# Fitting an antibody to the charged face of a MarR regulator

On a strand of the target sits an arginine with an unusual mix of antibody neighbours: a glutamate, a histidine and a lysine that shares its positive charge. The target is a DNA-binding MarR family transcriptional regulator from Actinomycetes, and the binder is an antibody Fv.

Target sequence: MDSELADLVHRVGRRLKHGYAAGFAPLGLSPGQARALGAIARAGEPLRMVQLADALRIAPRSVTSVIDSLEEAGFVRRDVDPANRRSTLVSLTREGQDAVTEVAEIRRDVATHTFGVLTEEQQGRLADLLRAVDAD

Starting design: VH: QVQLVQSGAEVKKPGASVKVSCKASGYNLLLRRMEWVRQAPRQGLEWMGEIYPRLLKIRLNQKFKDRVTMTRDTSTSTVYMELSSLRSEDTAVYYCARKSNKGYFDYWGQGTLVTVSS VL: DIVMTQTPLSLSVTPGQPASISCRSSQSLLGSNGHTRLYWYLHKPGQPPQLLIYEASNRYSGVPDRFSGSGSGTDFTLKISRVEAEDVGVYYCMQDLTDPTTFGGGTKVEIK

Co-folded model of the target and the binder:
Amino acid sequence: MDSELADLVHRVGRRLKHGYAAGFAPLGLSPGQARALGAIARAGEPLRMVQLADALRIAPRSVTSVIDSLEEAGFVRRDVDPANRRSTLVSLTREGQDAVTEVAEIRRDVATHTFGVLTEEQQGRLADLLRAVDAD
Amino acid sequence: QVQLVQSGAEVKKPGASVKVSCKASGYNLLLRRMEWVRQAPRQGLEWMGEIYPRLLKIRLNQKFKDRVTMTRDTSTSTVYMELSSLRSEDTAVYYCARKSNKGYFDYWGQGTLVTVSS
Amino acid sequence: DIVMTQTPLSLSVTPGQPASISCRSSQSLLGSNGHTRLYWYLHKPGQPPQLLIYEASNRYSGVPDRFSGSGSGTDFTLKISRVEAEDVGVYYCMQDLTDPTTFGGGTKVEIK
Repeated sequence: MDSELADLVHRVGRRLKHGYAAGFAPLGLSPGQARALGAIARAGEPLRMVQLADALRIAPRSVTSVIDSLEEAGFVRRDVDPANRRSTLVSLTREGQDAVTEVAEIRRDVATHTFGVLTEEQQGRLADLLRAVDAD
Repeated sequence: QVQLVQSGAEVKKPGASVKVSCKASGYNLLLRRMEWVRQAPRQGLEWMGEIYPRLLKIRLNQKFKDRVTMTRDTSTSTVYMELSSLRSEDTAVYYCARKSNKGYFDYWGQGTLVTVSS
Repeated sequence: DIVMTQTPLSLSVTPGQPASISCRSSQSLLGSNGHTRLYWYLHKPGQPPQLLIYEASNRYSGVPDRFSGSGSGTDFTLKISRVEAEDVGVYYCMQDLTDPTTFGGGTKVEIK
């Protein structure tokens, strides 16, 4: 059994990660910050910090650090939760919403650049194989 | 303690350009977006555009897209708005204003009167 | 562009009496984050504009409680419960939902 397949998957994954990091840098965003913005956008309404931590699958303390950075950059805002004054609600600023749109475009561009050497048929077969591996 | 101080009044002829400065103190210029708003005589407020100094990202009212340039100088904590190809209807007081994360403009410069006359 | 329509164009008010200013937008100002992107400013003679109300109904820090904002969707109101001499100036509503940011035409408030 040859581990070359595992190495290739890791290398392609690293190319994607490098592409994302390079694409997000002009926005002032790390990949983790971009993921947090996306999670807030998908909620469609203000989130409590614990809800956001659950969506990102990280500890509440870790989400506070990410949100502090995003607030400093002007992409998110905090408000006191009127239903529970001990907690805060996090939502996107208008600038944060624009950033989410740009992040989505960058992800598409990176994917197109990375997999564009394959035909659409080949990309479809690759996706099916990867789904089979991810399921089991 | 936040303060925005603008350059002085200017008189220009049609076809010229004007560059208005806005010096920020009391906060880090890079952390907030700066807006430019003008008011012509006996008229209301008109938004011209925004600069995000940290990334040099600019949003413009399309009315001014071809005539407005925005820049910044981080060493002097100053943003600039340059309006070219001036017309008499560009006679106005020009304001810079800082934008908060809640979308409001919380601190405003004192205004710069630009008069365009032949 | 979102058109912001203010009425009345001017008000002449006896000191101590209430005033009410209407602002209508050409489309809903409810943002995707659940906040209404409507703001009120006062432009006093000889001063730059100053913020009064943000997100339709929240008073900015230091603004007297005689100022209140209300409304949703496309219809908004600024009320001054008892007009004082320092309230003289031109009041503007503003939207920050879409580019370009737009202001209402203004409402001049004067003392009789």

Every structure here is computed, and every statement about binding is inferred from those models without any measurement. Residues are numbered sequentially along each chain, not by an antibody scheme. Each candidate is compared with the working design, meaning the best one so far.

## Light-chain CDR1 and the heavy-chain loops

Glutamine in place of light-chain Ser32 is predicted to be tolerated. Serine hydrogen-bonds to the target's Gln97, and glutamine keeps that bond while also resting against the residue. The added contact brings no clear benefit, so serine stays.

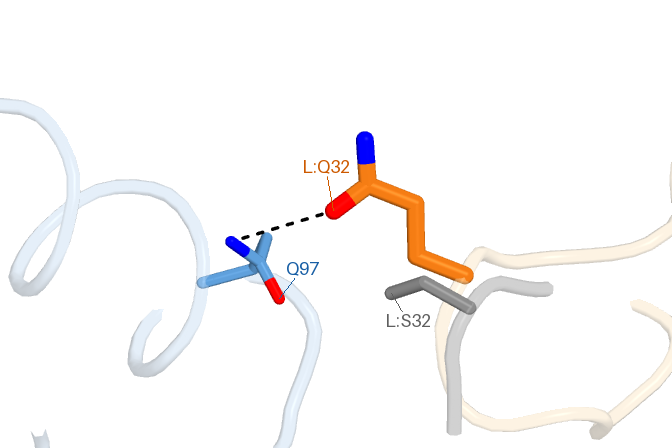
Light-chain Ser32 (gray) and its glutamine replacement (orange) are shown with the target's Gln97 (blue). These views use one predicted model apiece and draw its polar contacts as dashes; some don't hold up in repeat predictions, and the text doesn't count them.

Tyrosine in place of heavy-chain Asn101, in CDR3, makes predicted affinity fall sharply. Asparagine hydrogen-bonds to the backbone of the target's Glu71 and Val76 and nestles against its Gly74 and Thr93. The mutant yields no reliable model of the complex, perhaps because a bulky ring cannot fit where the small amide does.

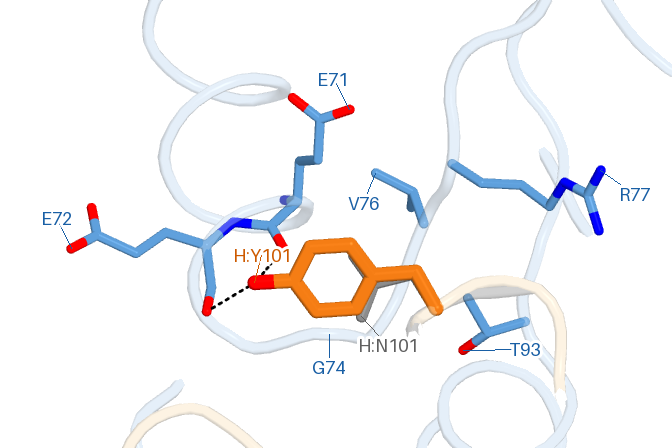
Tyrosine replaces heavy-chain Asn101 near the target's Glu71, Gly74, Val76 and Thr93.

Lysine in place of heavy-chain Arg32, in CDR1, leaves predicted affinity about level. Arginine only grazes the target's Glu72 in this design, and lysine finds no lasting partner, so little is exchanged. Arginine is retained.

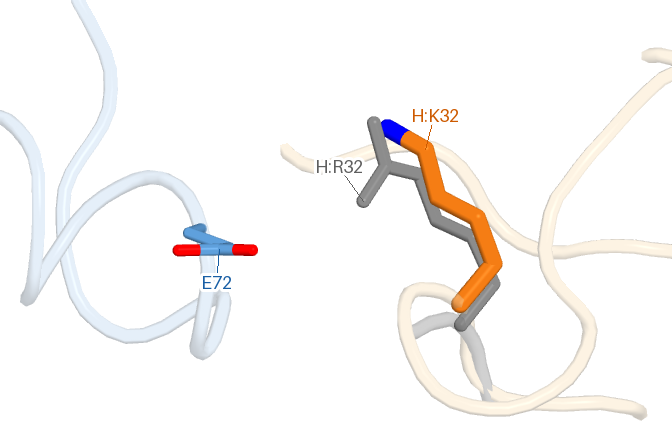
Lysine replaces heavy-chain Arg32 near the target's Glu72.

Lysine in place of light-chain Asn33 is predicted to be severely damaging. Asparagine hydrogen-bonds to the backbone of the target's Leu92, while the lysine candidate cannot be placed with confidence. Losing that bond or bringing positive charge near the target's Arg94 could be responsible.

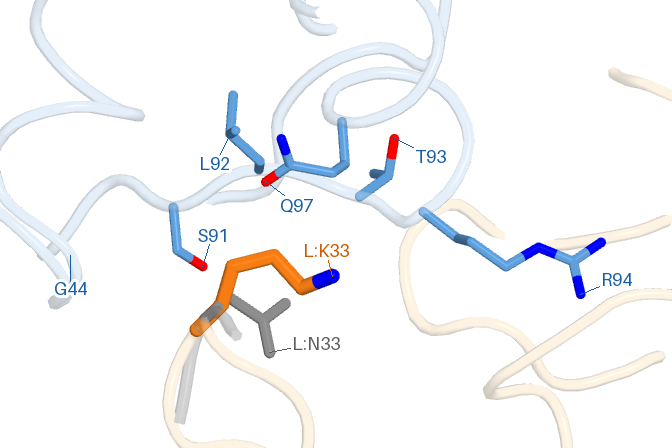
Lysine replaces light-chain Asn33 near the target's Leu92, Arg94 and Gln97.

With lysine in place of light-chain His35, predicted affinity hardly moves. Histidine lies against the target's Arg77, whereas lysine puts a like charge beside it, and heavy-chain Asn101 loses touch with the target's Gly74. The contacts do not explain why this costs so little. The working design keeps histidine.

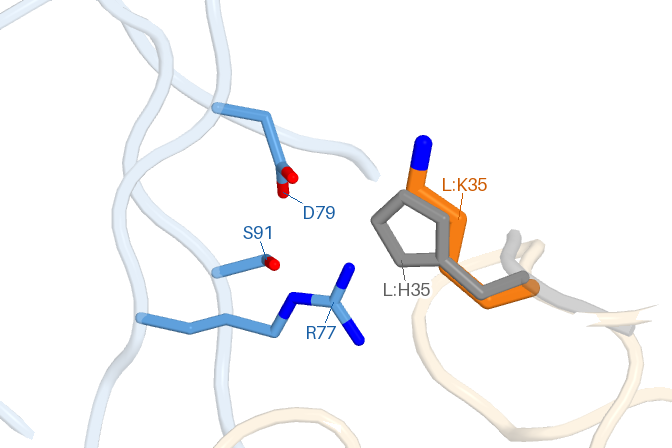
Lysine replaces light-chain His35 beside the target's Arg77, Asp79 and Ser91.

## Around the target's Arg94 and Glu95

Isoleucine in place of heavy-chain Arg33, in CDR1, is predicted to be tolerated. Both side chains lean on the target's Glu95, but isoleucine gives up a hydrogen bond to the backbone of the target's Ala73. Meanwhile, light-chain Asp96 trades its salt bridge with the target's Arg94 for a backbone hydrogen bond. The mutation is not carried forward.

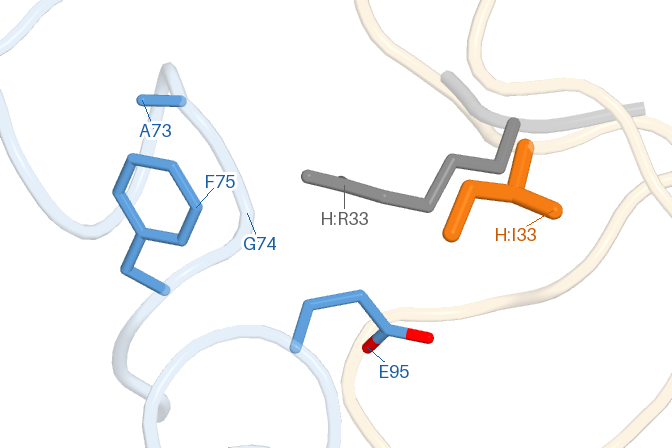
Isoleucine replaces heavy-chain Arg33 near the target's Ala73, Gly74, Phe75 and Glu95.

Asparagine in place of light-chain Thr98, in CDR3, is neutral in the predictions. Either residue merely brushes the target's Arg94, which suggests that little depends on the choice. Threonine remains.

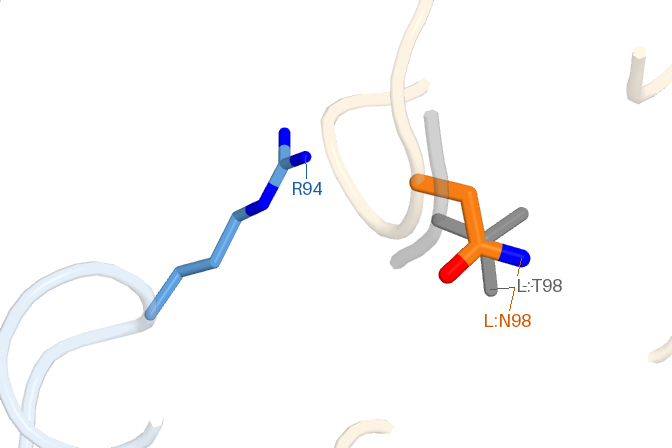
Asparagine replaces light-chain Thr98 near the target's Arg94.

Arginine in place of heavy-chain Lys99, in CDR3, brings a steep fall in predicted affinity. Lysine forms a salt bridge with the target's Glu95. Arginine preserves the charge yet gives no dependable bound structure, so the position probably also demands lysine's size or bonding geometry.

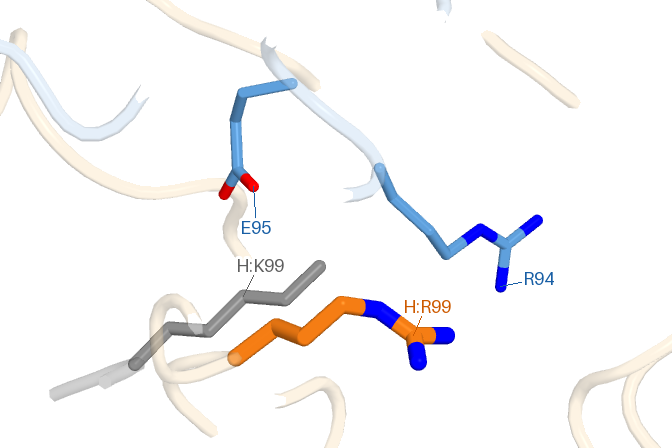
Arginine replaces heavy-chain Lys99 beside the target's Arg94 and Glu95.

## The target strand bearing Val76 and Arg77

Glutamate in place of heavy-chain Asn101 is predicted to be damaging, though less so than tyrosine. The bound arrangement again becomes uncertain. Unlike asparagine's amide, a carboxylate cannot donate hydrogen bonds, so both replacements point to a need for a compact donor beside the backbone of the target's Glu71 and Val76.

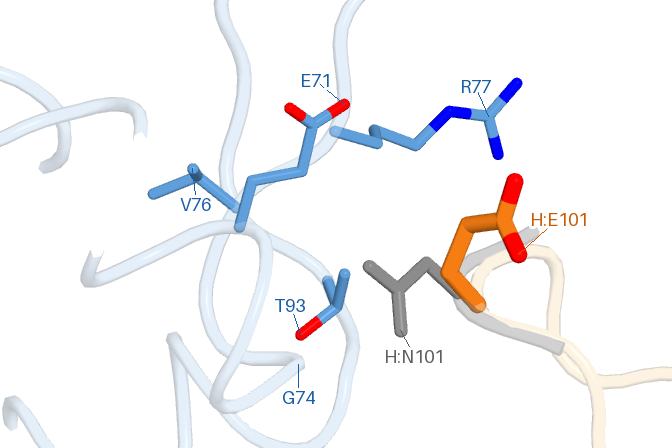
Glutamate replaces heavy-chain Asn101 near the target's Glu71, Gly74, Val76 and Thr93.

With valine in place of light-chain Glu55, in CDR2, predicted affinity falls a long way. Glutamate makes a salt bridge with the target's Arg77, and the valine candidate has no trustworthy placement. A short hydrocarbon side chain presumably leaves that arginine poorly compensated, with the positive heavy-chain Lys102 close by.

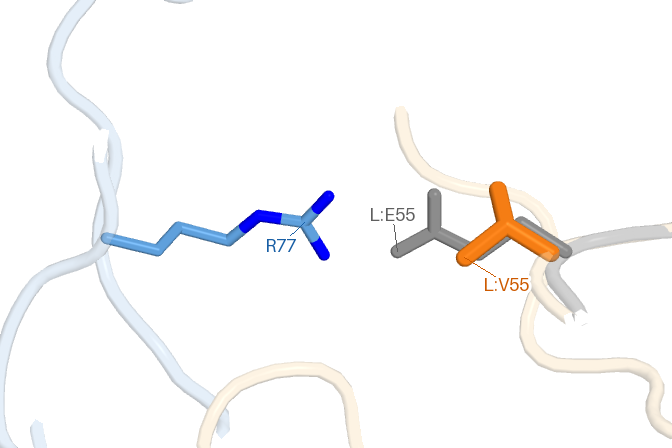
Valine in place of light-chain Glu55 is overlaid on the working design's pose, beside the target's Arg77.

## The CDR1 loops of both chains

Alanine in place of heavy-chain Arg33 is predicted to be advantageous, and this candidate becomes the working design. Alanine loses the bond to the target's Ala73 backbone and scarcely reaches its Glu95, but the neighbours gain. Heavy-chain Arg32 now hydrogen-bonds to the backbone of the target's Glu72, and heavy-chain Tyr52 settles against the target's Phe75 and Glu95.

In exchange, light-chain Ser32 and Asn33 lose their hydrogen bonds to the target, and light-chain Asp96 loses its salt bridge. Since isoleucine also removes the charge without a gain, small size is the likelier explanation: it may let the heavy chain seat itself better.

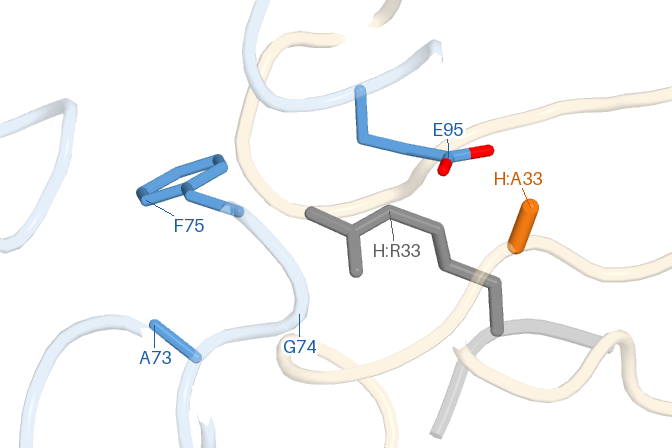
Alanine replaces heavy-chain Arg33 near the target's Ala73, Gly74, Phe75 and Glu95.

With aspartate in place of light-chain Gly31, predicted affinity rises, and the mutation joins the working design. Neither residue makes sustained contact with the target, and light-chain Leu97 loses a backbone hydrogen bond to the target's Arg94. The contacts therefore leave the gain unexplained, although loop shape or longer-range electrostatics might contribute.

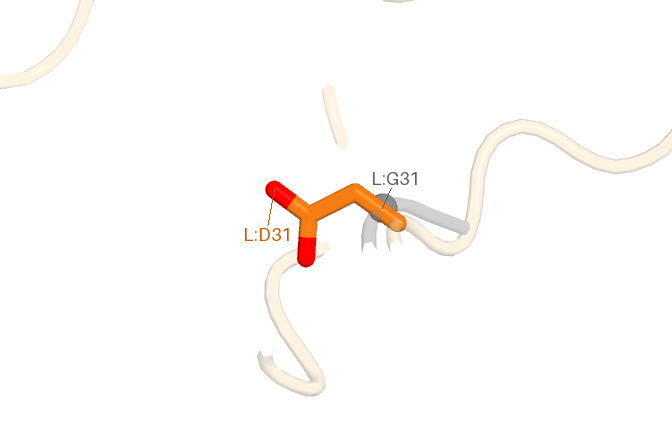
Aspartate replaces light-chain Gly31, with no target residue close enough to show.

Tryptophan in place of light-chain Asn33 is predicted to be tolerated. Asparagine by now touches only the target's Pro46, while the large ring spreads across the target's Ile40, Gly44, Glu45, Pro46, Ser91 and Leu92. That wider footprint earns no clear advantage, so asparagine stays. The contrast with lysine may reflect charge, or the fact that the Leu92 hydrogen bond is already gone.

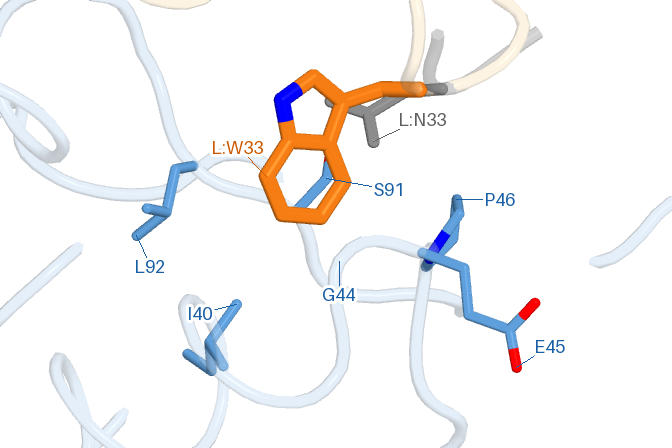
Tryptophan replaces light-chain Asn33 among the target's Ile40, Gly44, Glu45, Pro46, Ser91 and Leu92.

Threonine in place of heavy-chain Arg32 is predicted to be highly damaging. Arginine's bond to the target's Glu72 backbone disappears, and threonine makes no stable contact. Heavy-chain Asn101 also loses its hold on the target's Glu71 and Gly74, and heavy-chain Leu55 parts from the target's Asp98. Given the earlier tolerance of lysine, the position may need a long, positive side chain, or may matter more with alanine next door.

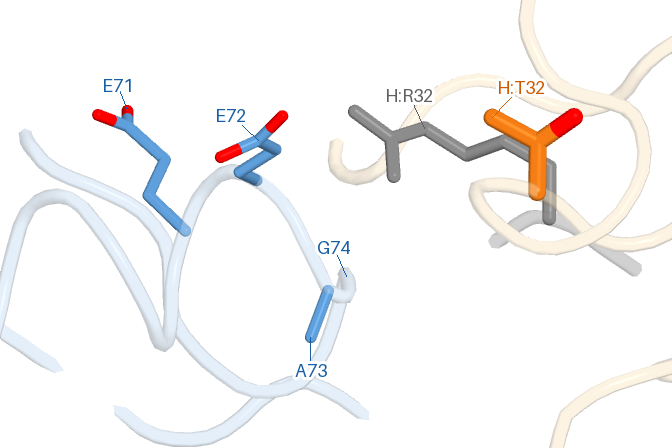
Threonine replaces heavy-chain Arg32 near the target's Glu71, Glu72, Ala73 and Gly74.

Asparagine in place of heavy-chain Leu31 raises predicted affinity and is kept. Leucine only skims the target's Glu72, Ala73 and Gly74. Asparagine fits against the first two and hydrogen-bonds to both the backbone and the side chain of Glu72. Heavy-chain Arg54 also gains a bond to the target's Leu27 backbone and contact with its Phe75. An amide seems better suited than a hydrocarbon to this polar helix end.

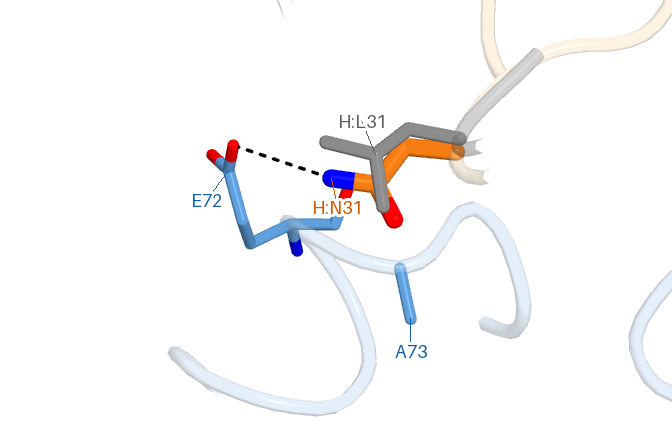
Asparagine replaces heavy-chain Leu31 beside the target's Glu72 and Ala73.

## The whole interface

The best design overall has asparagine in place of heavy-chain Leu31, alanine in place of heavy-chain Arg33 and aspartate in place of light-chain Gly31. It is predicted to bind far better than the starting design, and its interface is modelled with confidence.

Final design: VH: QVQLVQSGAEVKKPGASVKVSCKASGYNLLNRAMEWVRQAPRQGLEWMGEIYPRLLKIRLNQKFKDRVTMTRDTSTSTVYMELSSLRSEDTAVYYCARKSNKGYFDYWGQGTLVTVSS VL: DIVMTQTPLSLSVTPGQPASISCRSSQSLLDSNGHTRLYWYLHKPGQPPQLLIYEASNRYSGVPDRFSGSGSGTDFTLKISRVEAEDVGVYYCMQDLTDPTTFGGGTKVEIK

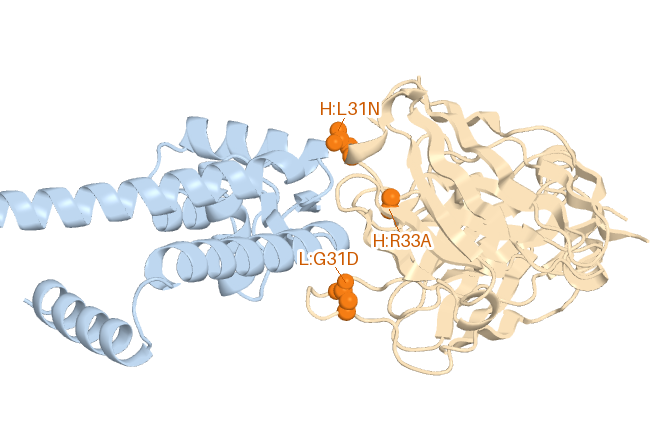
The final complex shows the target in pale blue, the binder in pale orange and the side chains that differ from the start as orange spheres.

The predictions favor a binder that hydrogen-bonds to the target's backbone from Glu71 to Val76. Compact amides at heavy-chain positions 31 and 101 do this, helped by heavy-chain Arg32 and Tyr52, and a very small side chain at heavy-chain position 33 appears to give them room. The predictions also favor specific charge partners: heavy-chain Lys99 for the target's Glu95, and light-chain Glu55 for its Arg77. Heavy-chain Lys102 and light-chain Asp99 add salt bridges to the target's Asp79 and Arg94, respectively, though no candidate tests them. Aspartate is preferred to glycine at light-chain position 31, for unclear reasons.

The models argue against a bulky or acidic residue at heavy-chain position 101, arginine at heavy-chain position 99, threonine at heavy-chain position 32, lysine at light-chain position 33 and a hydrophobic replacement for light-chain Glu55. Extra surface contact from light-chain CDR1 brings little predicted benefit. What this site appears to reward is polar side chains of suitable length, placed where they can meet its backbone and its charges.